# An antibody Fv against a HicA family toxin

A leucine closes the target sequence, in a loop beside a helical surface, and that is where we begin. Our target is a type II toxin-antitoxin HicA family toxin from an unclassified Mesorhizobium, and our binder is an antibody Fv. Every structure and outcome here is computed from a prediction of the interface, and none is measured.

The target: MKAAHRQTLDKIFANPVSASIKWRDVETLLVALGARVSEGRGSRVRFTLNGITLRVHRPHPSPDTKAYVVREIRTFLIDSGVEL

The starting Fv: VH: EVQLVESGGGLVQPGGSLRLSCAASGFTLDDIFMHWVRQAPGKGLEWVASILAKYIYTSYADSVKGRFTISADTSKNTAYLQMNSLRAEDTAVYYCARIGRKRGGRRRPNKGLDYWGQGTLVTVSS VL: DIQMTQSPSSLSASVGDRVTITCRASQSISNSLAWYQQKPGKAPKLLIYSASSLQSGVPSRFSGSRSGTDFTLTISSLQPEDFATYYCQQTYRRTPMTFGQGTKVEIK

Here is the predicted structure of the unmutated complex.
């Protein structure tokens, strides 16, 4: 795993929940972990990894990932069974 | 060889406390999920709590939230279940188990719980 | 939460019989299902993972299959040592873990 991806992963799991993680870094991490990306209407995006699906909205206009989305990403990563 | 050994069960009165231990050997606890699953006499399997020690990521069944605390000490390769405010319905054999190990971070089947301890009995009775 | 509905609750069969146990998930879980065998006084033992993959050391008379949200454990020729209770578990969500209520298999 690249150092940048490790850093993003560690930020996702940091306590308290961060609200300053750049969405681009999250998306890059998920793709690097092997997630398939599907576009929906508007800001909707879906990630599929190991049979698990995450459905979220890309942030607008801020590039930052909101805390509740970080919690959803945590659940997605946990359920997909990737090595953390 | 992978082994999980539970300890700390016993007889306790309602409202009492116990701490269960799950000593692991043959693997390191750091980056694997450990789970507590219980079975009341004559009943099925019920998930209790989980921990991923690396991130101190914990989760609890609704029936135990606020009363039980899962933790891990990676220097001792041991997971713990602190049980407070015990009730008669907490009477069960408590197993610790690990999720099936996978290699790499991208593709693998979820293997379920491939190693279990032999269990420790907790009896909550006046 | 994902509910697992297992049937039958119990069954009796003779040595040599083909035995089928079913488990239904309350939502799509892909192939994310495990089967366990538990003998009295012992911890559960993993038999099948990913719906149809046989765990190492498990006899080939055990098999698993999926049709949509319906999952089946089959014992092709029941042996005396197969007297046990069998549980399914969805492995789609790591937490909460949810199990079927179990199927007790009794040998006539």
């Amino acid at each position: 795993m690249k150092a940048a991806h490790r850093q993003t992963l560690d930020k996702i799991f940091a306590n308290p929940v961060s609200a300053s993680i750049k969405w681009r870094d999250v998306e890059t991490l998920l793709v690097a972990l092997g997630a398939r990306v599907s576009e929906g209407r508007g800001s909707r995006v879906r990630f599929t990894l190991n049979g698990i699906t995450l459905r979220v909205h890309r942030p607008h206009p801020s590039p930052d990932t909101k805390a509740y989305v970080v919690r959803e990403i945590r659940t997605f990563l946990i359920d997909s069974g990737v090595e953390l | 060889e992978v082994q999980l050994v539970e300890s700390g069960g016993g007889l306790v009165q309602p409202g009492g406390s116990l701490r269960l231990s799950c000593a692991a050997s043959g693997f390191t606890l750091d980056d694997i999920f450990m789970h507590w699953v219980r079975q009341a006499p004559g009943k099925g399997l019920e998930w209790v709590a989980s921990i991923l020690a690396k991130y101190i990521y914990t989760s609890y069944a609704d029936s135990v939230k606020g009363r039980f605390t899962i933790s891990a000490d990676t220097s001792k390769n041991t997971a713990y279940l602190q049980m407070n405010s015990l009730r008669a319905e907490d009477t069960a054999v408590y197993y610790c188990a690990r999720i099936g190990r996978k290699r790499g971070g991208r593709r693998r089947p979820n293997k379920g719980l491939d190693y279990w301890g032999q269990g420790t009995l907790v009896t909550v009775s006046s | 939460d994902i509910q697992m509905t297992q049937s039958p609750s119990s069954l009796s069969a003779s040595v040599g019989d083909r035995v089928t146990i079913t488990c239904r998930a309350s939502q799509s879980i892909s192939n994310s299902l495990a089967w366990y065998q538990q003998k009295p006084g012992k911890a559960p033992k993993l038999l099948i993972y990913s719906a149809s993959s046989l765990q190492s050391g498990v006899p080939s008379r055990f098999s698993g299959s999926r049709s949509g949200t319906d999952f089946t454990l089959t014992i092709s020729s029941l042996q005396p040592e197969d007297f046990a209770t069998y549980y399914c578990q969805q492995t789609y969500r790591r937490t909460p873990m949810t199990f079927g209520q179990g199927t007790k298999v009794e040998i006539k």

Numbering runs sequentially along each chain. Residues marked heavy or light are the antibody's, and we compare each variant with the current lead.

## 1. Heavy L52Y/G104E

Heavy Leu52 rests against target Leu84, while heavy Gly104 grazes target Glu83. The variant comes out ahead in the prediction and becomes the current lead. Tyr52 keeps the leucine contact, and Glu104 finds no steady partner. Nearby, heavy Arg103 gains a salt bridge to target Glu83, and heavy Arg107 and Arg108 reach target Asn50 and Gly81. A repositioned CDR-H3 may explain the gain, but we cannot separate the substitutions.

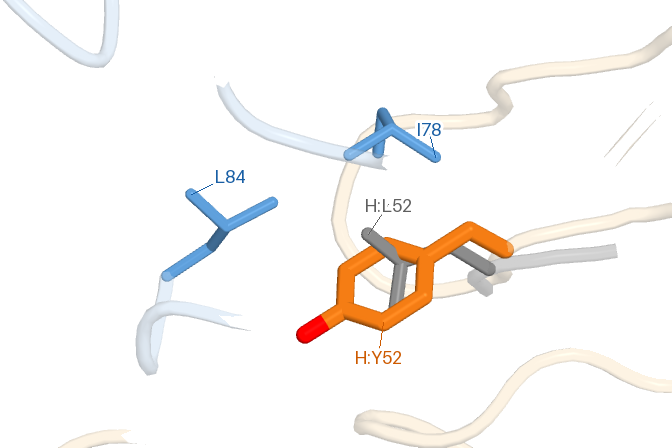
Heavy L52Y with target Ile78 and Leu84, the old side chain gray, the new one orange and the target's residues blue. Only one of the repeated predictions is pictured each time, with dashes for its possible hydrogen bonds; the description keeps to bonds found in a majority of the models.

## 2. Heavy Y55V/R108Q

Heavy Tyr55 hydrogen-bonds to target Arg6 and Asp10 and lies against Phe13 and Leu84. Heavy Arg108 bonds backbone to backbone with target Gly81. Predicted binding is about the same, so the lead stays. Val55 loses the hydrogen bonds but keeps both nonpolar contacts, which may be enough here. Gln108 retains the backbone bond, which needs no particular side chain.

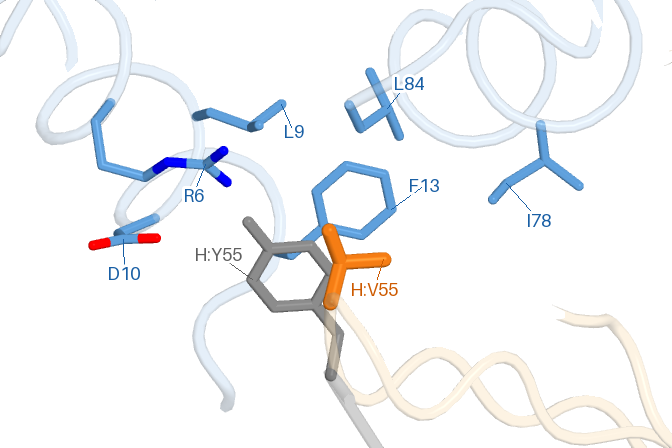
Heavy Y55V with target Arg6, Asp10, Phe13 and Leu84.

## 3. Heavy Y52I/R106S/R107Y and light Y92H

Heavy Tyr52 touches target Leu84, heavy Arg106 bonds to the Glu83 backbone, heavy Arg107 engages Asn50 and Ser80, and light Tyr92 covers Ile52. This variant scores below the lead. Heavy Ile52 shifts to target Ile78, light His92 only brushes its neighbours, and heavy Tyr55 loses target Asp10. Ser106 keeps its bond and Tyr107 still makes contact, so the cost may lie in looser packing elsewhere.

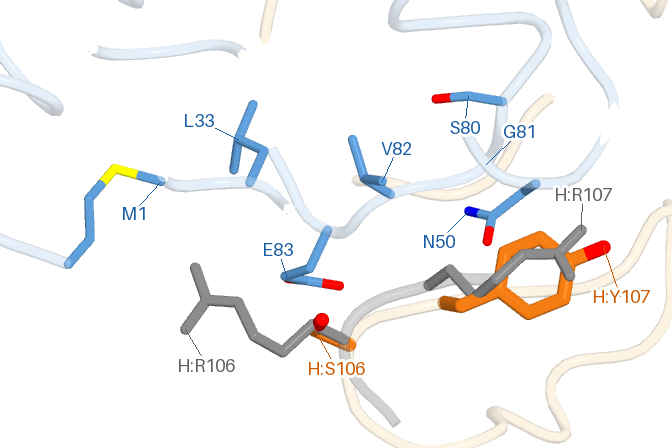
Heavy R107Y/R106S with target Asn50, Ser80, Gly81 and Glu83.

## 4. Heavy Y55H/Y57F/R108H and light Y92Q

Here we meet heavy Tyr57, which spans target Phe13, Arg74 and Ile78. Heavy Tyr55, heavy Arg108 and light Tyr92 start with the contacts we have seen. Predicted binding is far weaker. His55 loses the bonds to target Arg6 and Asp10, and Phe57 holds only Ile78, while His108 and Gln92 keep their partners. Disturbing both heavy tyrosines together is a plausible cause.

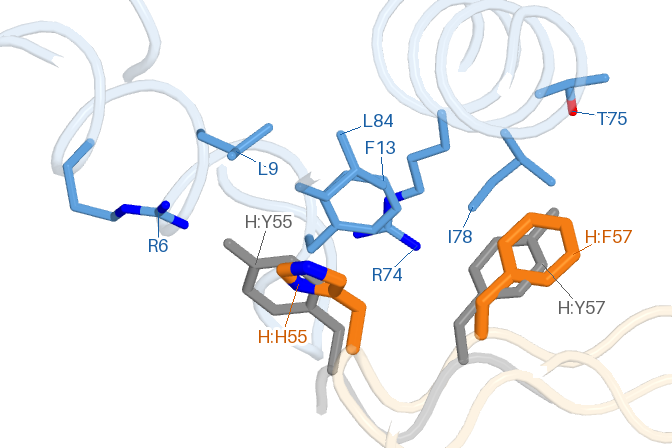
Heavy Y55H/Y57F with target Arg6, Phe13, Arg74 and Ile78.

## 5. Heavy R107K/N110K

Heavy Arg107 touches target Asn50 and bonds to the Ser80 backbone, whereas heavy Asn110 has no steady partner. The variant scores level with the lead, which stays. Lys110 reaches the backbone of target Asp79, but Lys107 loses contact, and heavy Arg103 and Arg108 lose their bonds. Gain and loss may cancel.

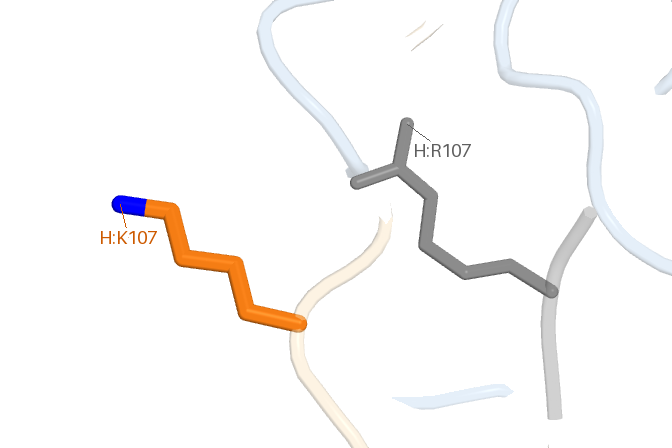
Heavy R107K, with the old binder laid onto the new pose and no target residue close enough to draw.

## 6. Heavy Y55Q/I56W/R108I

Heavy Tyr55 bonds to target Arg6 and Asp10, heavy Ile56 skims Asn15, and heavy Arg108 holds the Gly81 backbone. This one is predicted to bind worse. Gln55 keeps only target Phe13 and Leu84, and neither Trp56 nor Ile108 makes steady contact. Valine shed the same hydrogen bonds without penalty, so glutamine's polarity or its companion substitutions may be responsible.

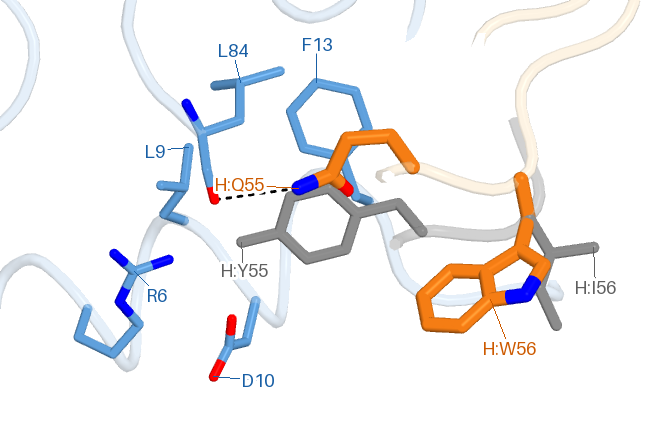
Heavy Y55Q/I56W with target Arg6, Asp10, Phe13 and Leu84.

## 7. Heavy N110K and light R94L/T95H

Light Arg94 lies on target Ile78, bonds to its backbone, and uses its own backbone to bond to Asp79. Heavy Asn110 and light Thr95 have no steady partners. Predicted binding is stronger, and we carry all three substitutions forward. Leu94 gives up the bond to target Ile78 but keeps the rest, and His95 grazes Ile78. Lys110 again reaches the Asp79 backbone. Leucine plausibly suits a nonpolar neighbour better than arginine, though no substitution is isolated.

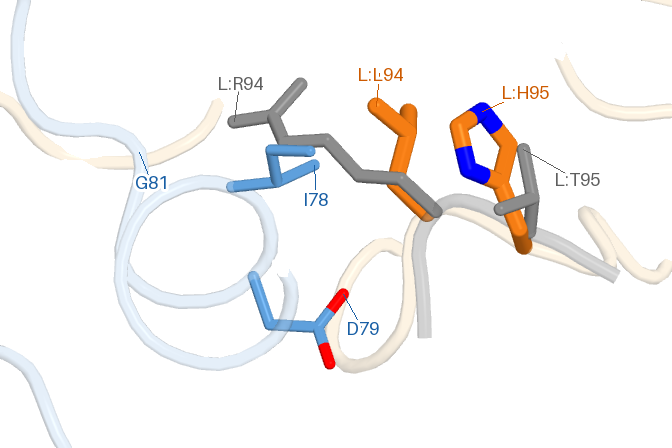
Light R94L/T95H with target Ile78, Asp79 and Gly81.

## 8. Heavy Y52Q/Y57W

In this lead, heavy Tyr52 both touches target Leu84 and bonds to its backbone, and heavy Tyr57 spans Phe13, Arg74 and Ile78. The variant comes out far behind in the prediction. Gln52 loses the hydrogen bond, and Trp57 retains only target Ile78. The larger ring may fit poorly, and new contacts from heavy Tyr55 and light Arg93 do not compensate.

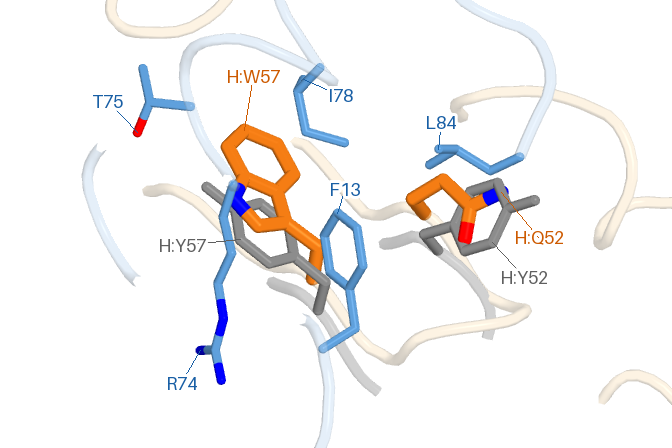
Heavy Y57W/Y52Q with target Phe13, Arg74, Ile78 and Leu84.

## 9. Heavy K54Q/Y55M/I56T/R101N

Heavy Lys54 sits near the like-charged target Arg6, heavy Tyr55 engages Arg6, Asp10 and Phe13, and heavy Ile56 skims Asn15. Heavy Arg101 has no steady partner. The variant scores far below the lead. The model cannot place it reliably, leaving no contacts to interpret. Any relief of charge repulsion is apparently outweighed.

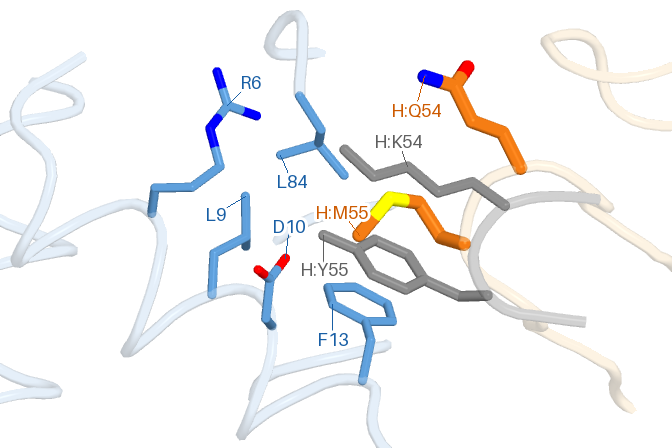
Heavy Y55M/K54Q with target Arg6, Asp10, Phe13 and Leu84.

## 10. Heavy Y55I/Y57S/R101N

Heavy Tyr55 and Tyr57 share target Phe13 and reach toward Asp10 and Ile78 respectively, while heavy Arg101 lacks steady contact. Predicted binding is much weaker. Again the pose is uncertain, but removing both rings probably leaves this surface poorly covered.

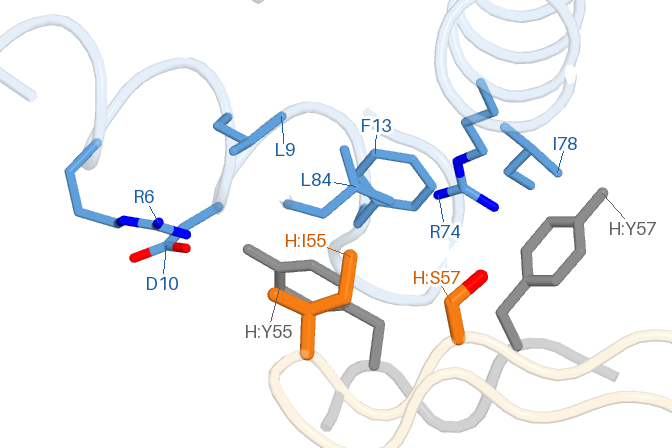
Heavy Y55I/Y57S with target Asp10, Phe13, Arg74 and Ile78.

## 11. Heavy Y52L and light Y92I

Heavy Tyr52 holds target Leu84 by contact and hydrogen bond, and light Tyr92 covers target Ile52. The prediction is essentially unchanged, and the lead stays. Both replacements keep their nonpolar partners, and heavy Lys54 also settles against target Leu84. Neither position seems to require a ring.

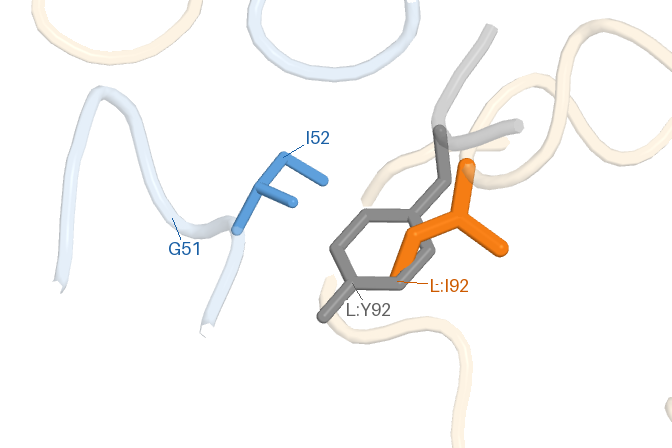
Light Y92I with target Gly51 and Ile52.

## 12. Heavy Y55I/I56V/Y57R and light L94I

Heavy Tyr55 and Tyr57 flank target Phe13, heavy Ile56 skims Asn15, and light Leu94 engages Ile78 and Asp79. The variant is predicted to bind far worse. No dependable pose emerges. We can only infer that losing both rings hurts, and that Arg57 might repel target Arg74.

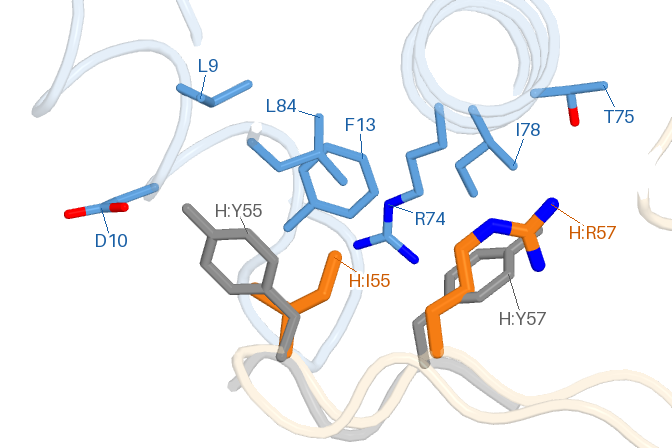
Heavy Y55I/Y57R, laid onto the earlier design's pose, with target Asp10, Phe13, Arg74 and Ile78.

## 13. Heavy R101Q/R108I

Heavy Arg101 has no steady partner, and heavy Arg108 now only brushes target Asn50, Gly81 and Glu83. The variant scores about even, so we keep the lead. Ile108 leans on target Glu83 and heavy Arg107 bonds to Asn50, while Gln101 finds nothing steady. Both replaced arginines look dispensable here.

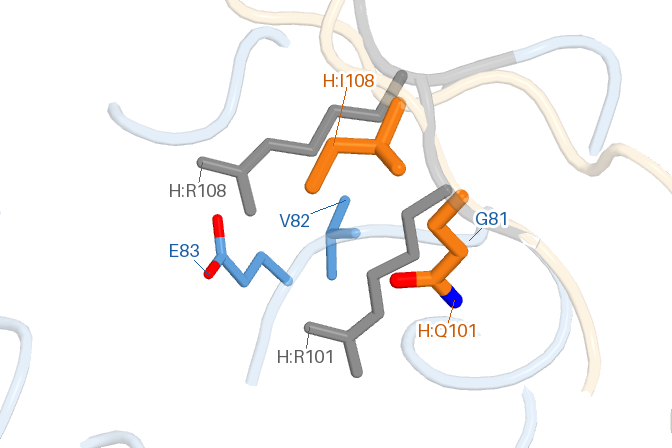
Heavy R108I/R101Q with target Gly81, Val82 and Glu83.

## 14. Heavy Y55M/Y57F/R101N/K110S

Heavy Tyr55 bonds to target Arg6 and Asp10, heavy Tyr57 spans Phe13, Arg74 and Ile78, and heavy Lys110 holds the Asp79 backbone. Heavy Arg101 has no steady contact. The variant falls far behind in the prediction. Phe57 keeps its partners and Asn101 gains none, but Met55 and Ser110 lose the hydrogen bonds. Heavy Tyr52 also slips off target Leu84, and light Leu94 off Ile78. These losses probably add up.

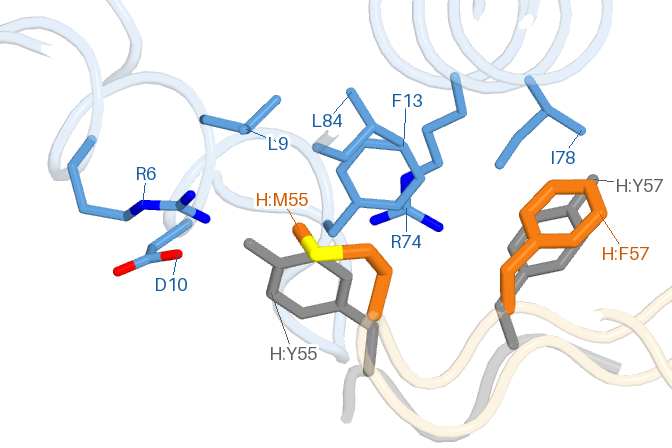
Heavy Y55M/Y57F with target Arg6, Asp10, Phe13 and Ile78.

## 15. Heavy D31N/R101Q/R107Q and light S32F

Heavy Asp31 sits near the like-charged target Glu83, and heavy Arg107 grazes Asn50. Heavy Arg101 and light Ser32 lack steady partners. The variant scores above the lead and replaces it. Phe32 covers target Gly51 and Ile52, Gln101 meets Gly81, Asn31 brushes Glu83 without the repulsion, and Gln107 has no steady contact. Added nonpolar contact and charge relief are both plausible contributors.

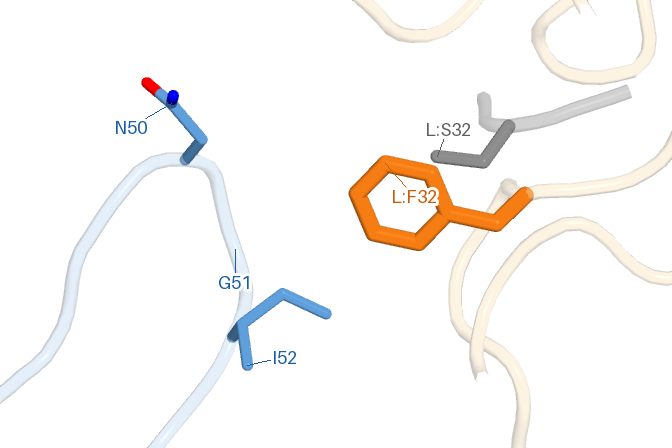
Light S32F with target Asn50, Gly51 and Ile52.

## What this target wants

The best design combines variants 1, 7 and 15. It has a confidently modelled interface and is predicted to bind far better than the start.

Its sequence: VH: EVQLVESGGGLVQPGGSLRLSCAASGFTLDNIFMHWVRQAPGKGLEWVASIYAKYIYTSYADSVKGRFTISADTSKNTAYLQMNSLRAEDTAVYYCARIGQKREGRQRPKKGLDYWGQGTLVTVSS VL: DIQMTQSPSSLSASVGDRVTITCRASQSISNFLAWYQQKPGKAPKLLIYSASSLQSGVPSRFSGSRSGTDFTLTISSLQPEDFATYYCQQTYRLHPMTFGQGTKVEIK

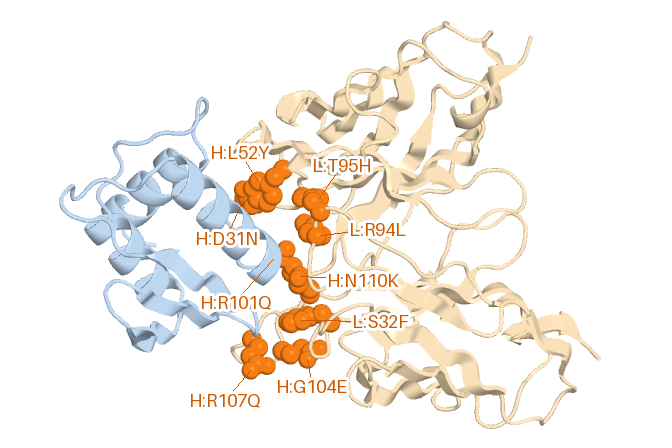
The whole final complex, target pale blue and binder pale orange, with side chains that differ from the start as orange spheres.

The predictions favor covering target Phe13, Ile78 and Leu84 with aromatic or aliphatic side chains: heavy Phe33, Tyr52, Tyr55 and Tyr57, and light Leu94. Leucine also appears to serve at heavy 52. Around target Ile52 they favor nonpolar bulk at light 32 and 92. At target Asp79 they favor basic partners, with light Arg93 forming a salt bridge and heavy Lys110 bonding to the backbone.

They suggest avoiding an acid at heavy 31, beside target Glu83, and above all replacing heavy Tyr55 and Tyr57 together. Position 55 tolerates valine in one variant. Every variant that alters Tyr57 is predicted to bind far worse, so although it never changes alone, tyrosine is the favored choice there.